# Shaping a minibinder against a Pinibacter oxidoreductase

The target is an SgcJ/EcaC family oxidoreductase from Pinibacter, possibly a single domain of the full protein.

Target sequence: MNEELKMRKLYEQLIAFWNMRSGDKISSLFADDGSIVGFDGTQENGRENINARLNEIFKNYKSNPFVYLIREVRFLSDSTALLRAVAGIMPEYGAEMNPDLNTIQSIVTVKKGDEWKIALLQITPASWLGRPEEVKALTKELEDAFKSAHGL

The starting binder was a 68-residue miniprotein with three helices.

Starting sequence: GREELLEELKEYAKEAVKERGSKLLYSALAYYLGKNGYAPVNKEKGYYDFTDEHYDILAEAYEDAMSQ

Predicted structure:
């Protein structure tokens, strides 16, 4: 598996484990000293803190699974990579995606032996303050990806 | 029952991967459960109210399809 495919698989695992609501599985993808900055701006440093924080979130909040698009995979060195993605929340049947839940995600990874681990996951609300056309454009793009993947 | 739903979802997952690939597979499985009435909808909040059993079935069907 080439390195770009490994990076795409790592992101897909991250999303799958998040959809499964497992802090244990999610945190295992992080380096021991990795960090997450969440949707609300809260930063958690270290794999154990990430695990605890995510399990707290899953205990207190419900949401549908993610719909996502990987924007870029870029290797900064032989041992450091950047992945950029956008994501939204799958709507229930018959509804439209809620654009307030769309995010822009940046992921820095480091190579530990033959494995890539997440050093930083940054999640930013895709709000584009004062630019509703940008919000609409992203929402439509995510909706099209969702429809295509679900055979709609 | 649980076994019947799991097998139904595994078959759907197999067909989905065959037709459209594994991209966004988990969301496709979750959407299938909701669309076919297997889980209630919280329309005010905009999500399916999946139970722990639903999450277990989703994870099992997803992992089965991804292991193929």
């Amino acid at each position: 598996m080439n390195e770009e495919l490994k990076m795409r698989k790592l992101y897909e695992q991250l999303i799958a484990f998040w959809n499964m609501r497992s802090g244990d599985k999610i945190s295992s993808l992080f380096a021991d000293d990795g960090s997450i900055v969440g949707f609300d701006g809260t930063q958690e440093n270290g794999r154990e803190n990430i695990n605890a924080r995510l399990n707290e979130i899953f205990k207190n909040y419900k949401s549908n699974p993610f719909v996502y698009l990987i924007r870029e995979v870029r290797f900064l060195s032989d041992s450091t990579a950047l992945l950029r993605a956008v994501a939204g929340i799958m709507p229930e049947y018959g509804a439209e995606m809620n654009p307030d839940l769309n995010t822009i995600q940046s992921i820095v990874t480091v190579k530990k032996g033959d494995e890539w681990k997440i050093a930083l996951l940054q999640i930013t609300p895709a709000s584009w303050l004062g630019r509703p056309e940008e919000v609409k454009a992203l929402t439509k793009e995510l909706e099209d990806a969702f429809k295509s993947a679900h055979g709609l | 029952g649980r076994e019947e739903l799991l097998e139904e979802l595994k078959e759907y997952a197999k067909e989905a991967v065959k037709e459209r690939g594994s991209k966004l597979l988990y969301s496709a499985l979750a959407y299938y459960l909701g669309k076919n009435g297997y889980a209630p909808v919280n329309k005010e909040k905009g999500y399916y109210d999946f139970t722990d059993e639903h999450y277990d079935i989703l994870a099992e069907a997803y992992e089965d399809a991804m292991s193929q």

The target's site combined helical residues (A16, N19, M20, F146, A149, H150), a strand (F66 to Y68) and loops (K62 to P65, M90 to Y93). All structures and effects described here were computed, and none was measured in an experiment. Every replacement was in the binder, and each trial was built on and compared with the best design so far.

## Trial 1: D49→F + E63→N

D49→F + E63→N was predicted to impair binding. The binder's loop residue D49 had formed a salt bridge with target K62, which phenylalanine only grazed. In helix 3, E63 had rested against target M20, and the shorter asparagine hardly reached it. Either loss could have contributed, and the starting design was retained.

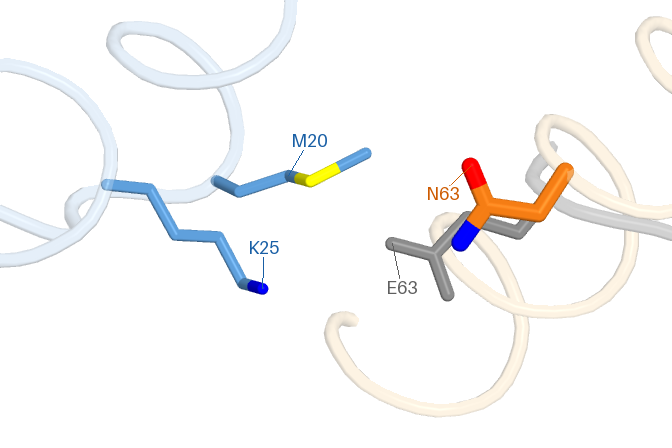
E63→N near target M20 and K25, with the old side chain gray, the new one orange and target residues blue. Dashes in these pictures mark polar contacts in a single prediction; the text counts only contacts that most of the models share.

## Trial 2: Y26→W + D49→Q

With Y26→W + D49→Q, predicted affinity fell. Y26, in binder helix 2, had lain against target N19, M20 and P65 and hydrogen-bonded to the N19 backbone. Tryptophan kept the packing without that bond, while neutral Q49 gave up the salt bridge to target K62. New hydrogen bonds to target F66, Y68 and H150 evidently did not compensate.

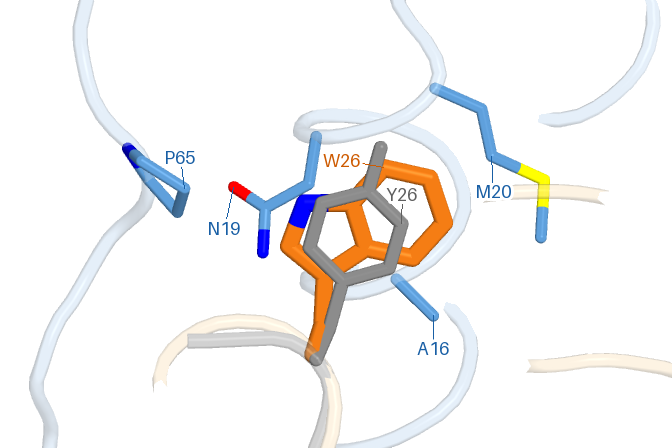
Y26→W with target A16, N19, M20 and P65.

## Trial 3: S27→L + A30→V

S27→L + A30→V gave a far poorer predicted binder. Both positions lay in helix 2. Leucine reached target P65, V67 and F146 as well as M90, but the backbone hydrogen bond from position 27 to target H150 disappeared. Valine touched target P65 as alanine had. The added bulk may have kept the helix from seating closely, despite the wider nonpolar contact.

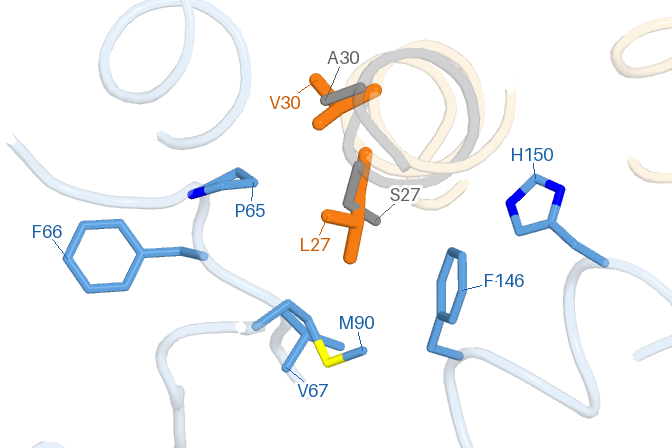
S27→L + A30→V among target P65, V67, M90, F146 and H150.

## Trial 4: S27→N + Y47→W

The calculation disfavored S27→N + Y47→W. Asparagine preserved the backbone bond to target H150 and added a bond to the F66 backbone, but left M90. In the binder's long loop, tryptophan exchanged the contacts of Y47 with target K62 and S63 for one with N64. These exchanges did not clearly explain the decline.

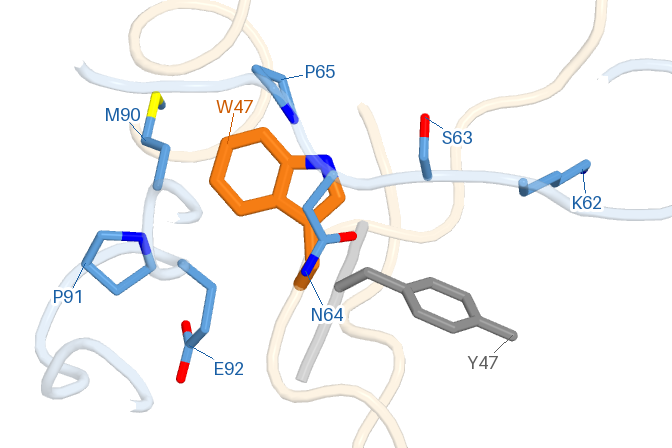
Y47→W beside target K62, S63 and N64.

## Trial 5: L24→F + Y26→K

Predicted binding was much weaker after L24→F + Y26→K, and the complex could not be modelled reliably. L24, in the loop before helix 2, had nestled against target V67, Y68, A145 and A149. A rigid ring may have been too large there, or charged lysine a poor substitute for Y26 against target M20 and P65.

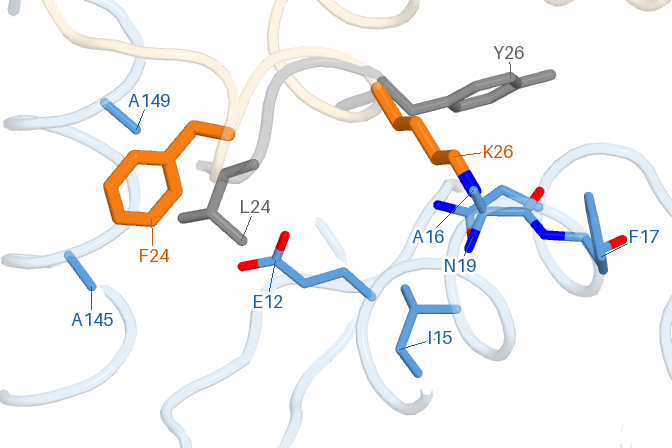
L24→F + Y26→K laid onto the earlier design's pose, with target A16, N19, A145 and A149.

## Trial 6: Y26→L + V41→D

Y26→L + V41→D lowered predicted affinity. Leucine stayed against target N19 and M20 and reached A16, but lost P65 and the hydrogen bond to N19. The binder's loop residue V41 had touched target E92, so aspartate placed one negative charge beside another. Repulsion and the loss of the ring were both plausible causes.

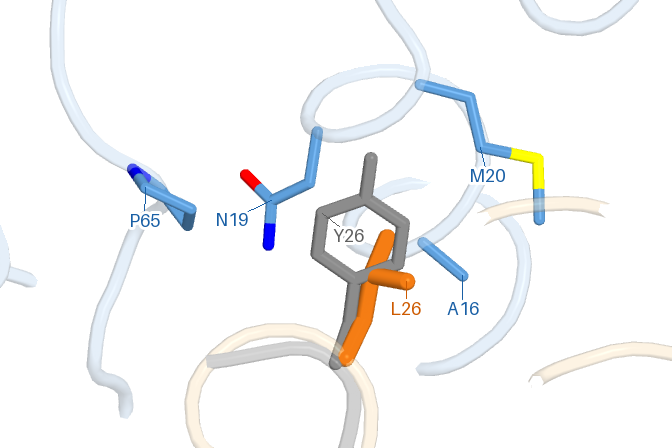
Y26→L with target A16, N19, M20 and P65.

## Trial 7: R20→T + Y48→D

R20→T + Y48→D was strongly disfavored by the calculation. At the end of binder helix 1, threonine kept the contact with target A149 but lost H150 and G151. The loop residue Y48 had spread across target M90 and E92 and hydrogen-bonded to the Y93 backbone. Aspartate gained a bond to target N64, yet lost M90 and Y93 and put an acid against E92. This patch probably suited a broad ring better, although the effects were not separated.

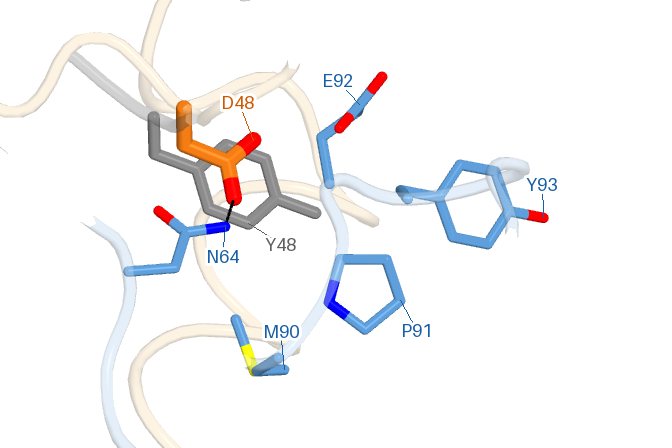
Y48→D with target N64, M90, E92 and Y93.

## Trial 8: Y47→E + Y55→L

Y47→E + Y55→L was predicted to improve binding and became the best design so far. Glutamate left target K62 and S63, settled against N64 and I89, and hydrogen-bonded to the N64 backbone. In helix 3, leucine maintained the contact with target R21.

Binder K23, L24 and S27 also gained hydrogen bonds to target H150, Y68 and F66, respectively. The same bonds had appeared in trial 2, so they did not guarantee improvement. A flexible polar residue at 47 may have suited the exposed target backbone, but Y55→L could have shared the credit.

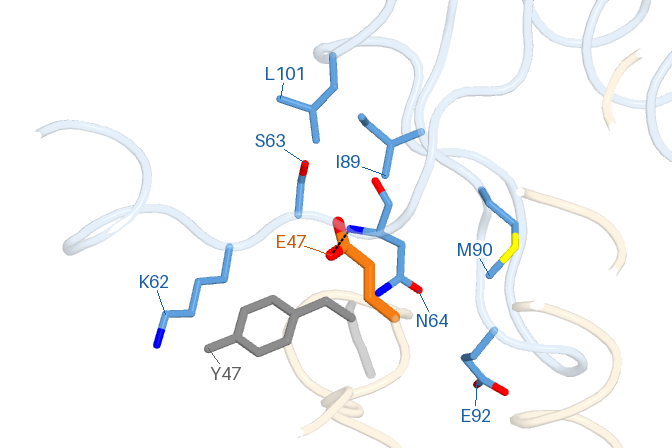
Y47→E with target K62, S63, N64 and I89.

## Trial 9: R20→I + E47→M

Predicted affinity fell sharply with R20→I + E47→M. Isoleucine touched target A149 where arginine had touched H150. Methionine lay along target S63, N64 and I89 but could not reproduce glutamate's bond to the N64 backbone. The bonds from binder K23 to target H150 and binder K45 to target K62 also vanished. Nonpolar contact at 47 seemed an inadequate substitute for hydrogen bonding, though I20 may also have mattered.

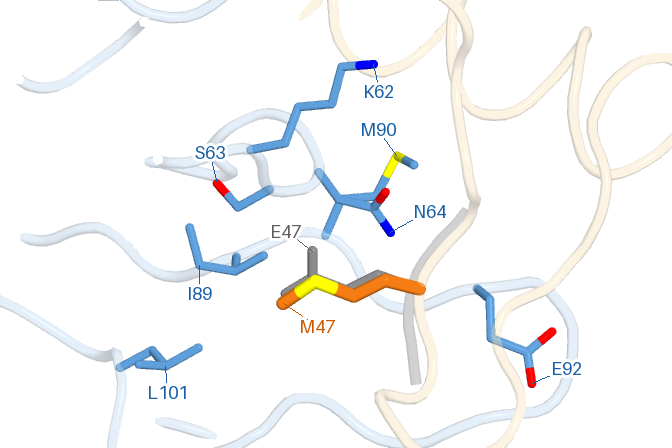
E47→M with target S63, N64 and I89.

## Trial 10: R20→V + L24→N

R20→V + L24→N made a better predicted binder, which was carried forward as the best design so far, with E47 and L55 retained. Valine moved the contact at position 20 from target H150 to A149. Asparagine gave up A149, stayed against target V67 and Y68, and hydrogen-bonded to the Y68 backbone. Binder F50 gained a backbone bond to target K62, while L55 left target R21.

A small amide is well suited to pairing with a strand's exposed backbone, which may explain the gain. Neither replacement was tested alone.

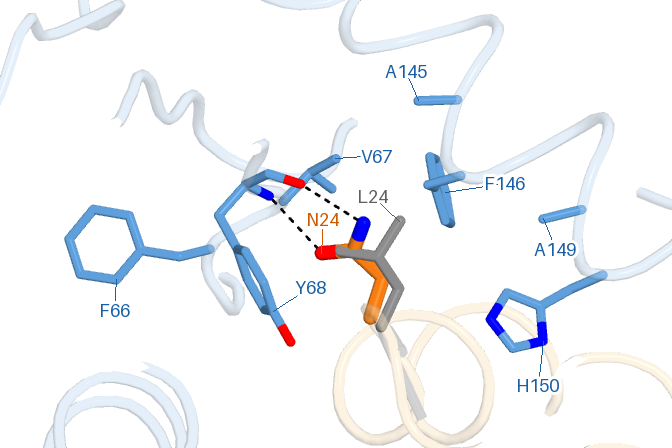
L24→N with target V67, Y68 and A149.

## Trial 11: V41→R + Y62→D

V41→R + Y62→D was predicted to impair binding severely. Arginine formed a salt bridge with target E92, but in binder helix 3, aspartate abandoned the contacts of Y62 with target A16 and M20. Binder Y26 also lost M20, and binder K45 and F50 lost their bonds to target K62. Uncovering the nonpolar patch probably cost more than an exposed charge pair could return.

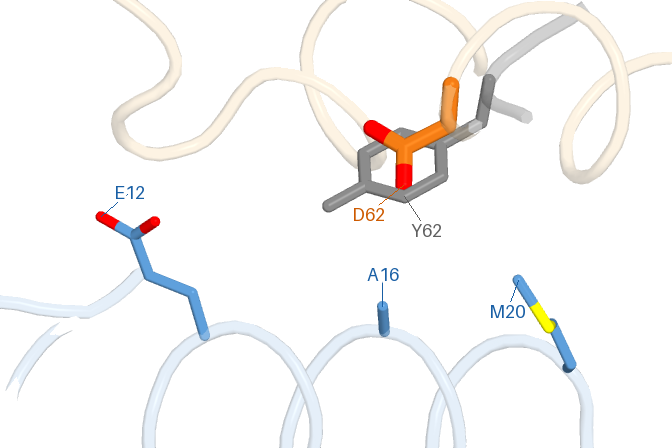
Y62→D with target E12, A16 and M20.

## Trial 12: S27→K + A59→S

S27→K + A59→S was a much poorer predicted binder, with no dependable placement on the target. S27 had sat against target F146 and bonded to the F66 backbone, in a space that probably could not accommodate a long, charged lysine. A59→S also put a polar group where helix 3 had met target M20.

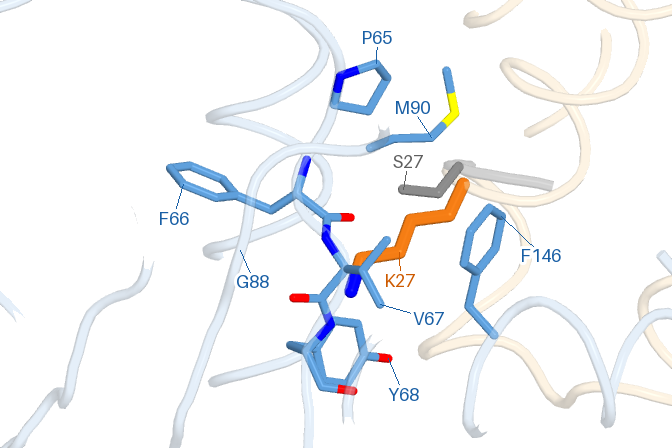
S27→K laid onto the earlier design's pose, with target F66, V67, M90 and F146.

## Trial 13: F50→D + Y62→F

The calculation heavily disfavored F50→D + Y62→F and left the binding geometry uncertain. The loop residue F50 had rested against target N64 and M90, with its backbone bonded to target K62. Aspartate replaced that ring with a charge, whereas Y62→F removed only a hydroxyl near target A16 and M20. The former was the likelier cause, but this remained an inference.

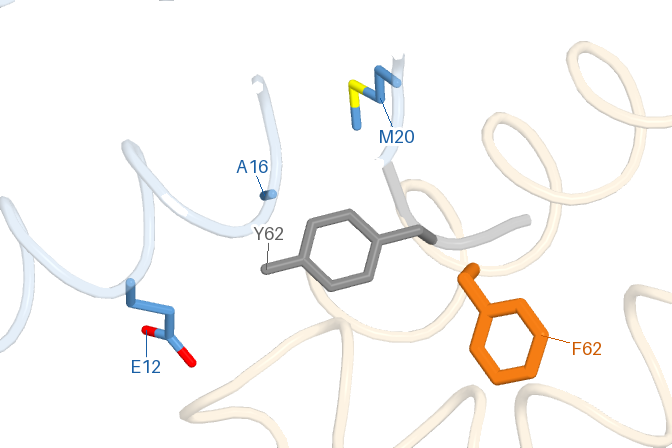
Y62→F laid onto the earlier design's pose, with target E12, A16 and M20.

## Trial 14: E47→Q + Y48→F

E47→Q + Y48→F left predicted binding essentially unchanged, and the best design so far was retained. Glutamine kept the bond to the target N64 backbone. Phenylalanine still covered target M90, E92 and Y93, without the bond to Y93, and binder S27 lost its contacts with target F66 and F146. Neither the charge at 47 nor the hydroxyl at 48 appeared essential.

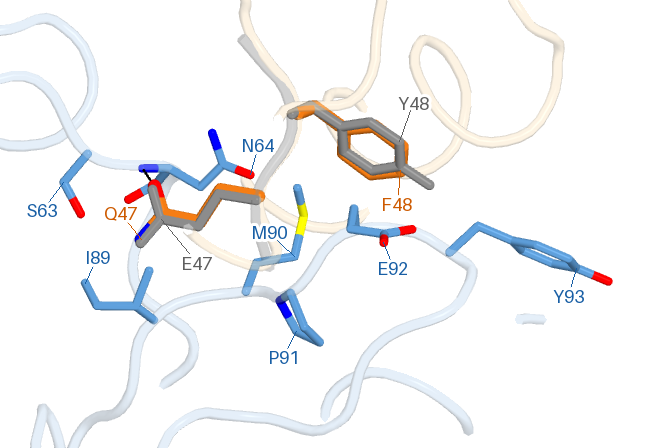
E47→Q + Y48→F with target N64, M90, E92 and Y93.

## Trial 15: G21→P + N24→H

After G21→P + N24→H, predicted affinity dropped steeply. Histidine touched target A149 in place of V67 and Y68, losing the bond to the strand. Binder S27 likewise left target F66 and F146, bonding to H150 instead. Binder position 21 made no lasting contact before or after, but proline may have distorted the loop by restricting its backbone.

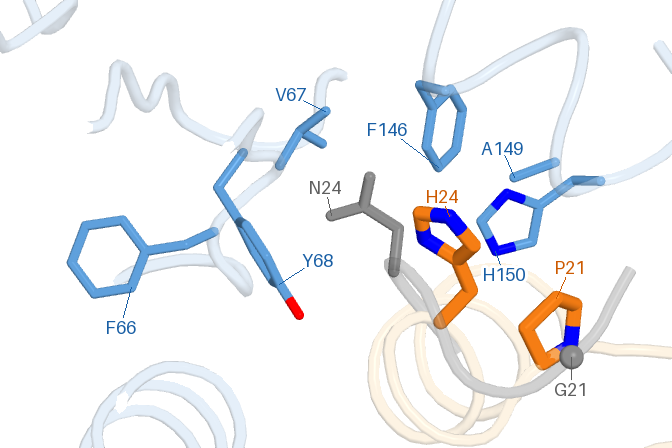
G21→P + N24→H with target V67, Y68, A149 and H150.

## Trial 16: N24→A + Y48→W

Predicted binding was weaker with N24→A + Y48→W. Alanine lost target V67 and Y68 and only brushed A149 and H150, while binder S27 again left target F66 and F146. Tryptophan still covered target M90, E92 and Y93 but lacked the bond to Y93. Since trial 14 had tolerated those losses at 27 and 48, detachment of position 24 from the strand was the more suggestive change.

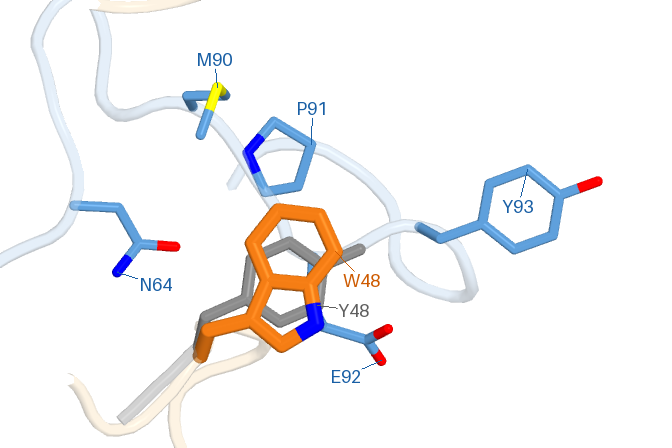
Y48→W with target N64, M90, E92 and Y93.

## The final design

The best design overall came from trial 10 and carried R20→V + L24→N + Y47→E + Y55→L. It was a better predicted binder than the starting design, with a confidently modelled interface.

Final sequence: GREELLEELKEYAKEAVKEVGSKNLYSALAYYLGKNGYAPVNKEKGEYDFTDEHLDILAEAYEDAMSQ

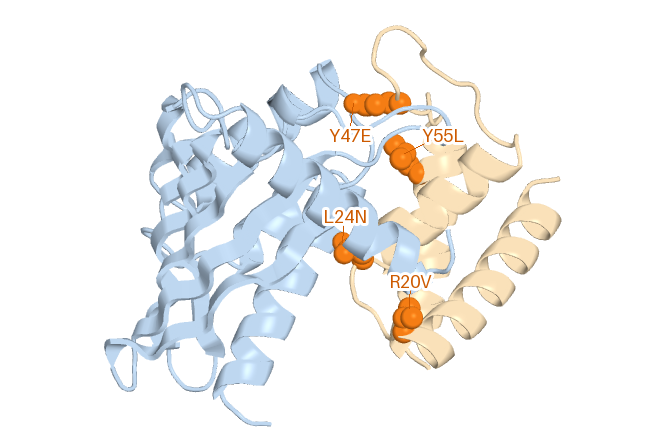
The final complex, with the target pale blue, the binder pale orange and the side chains that differ from the start as orange spheres.

## What this target wants

Because replacements came in pairs, preferences at single positions remained inferences. Along the target's F66 to Y68 strand, the predictions favored compact polar side chains that could bond to backbone: asparagine at binder position 24 and serine at 27. At 47, they favored glutamate or glutamine reaching the backbone of target N64.

Around these anchors, they favored rings over the target's nonpolar surfaces. Binder Y26 and Y62 covered target M20, assisted by A59, while tyrosine or phenylalanine at 48 and F50 covered target M90. Binder Y31, never varied, lay against target M90, Y93, F146 and L152.

The calculation disfavored designs with larger residues at 27, rings or alanine at 24, proline at 21, or aspartate at 48, 50 or 62. It also argued against placing an acid beside target E92, and against giving up aromatic coverage while adding a salt bridge.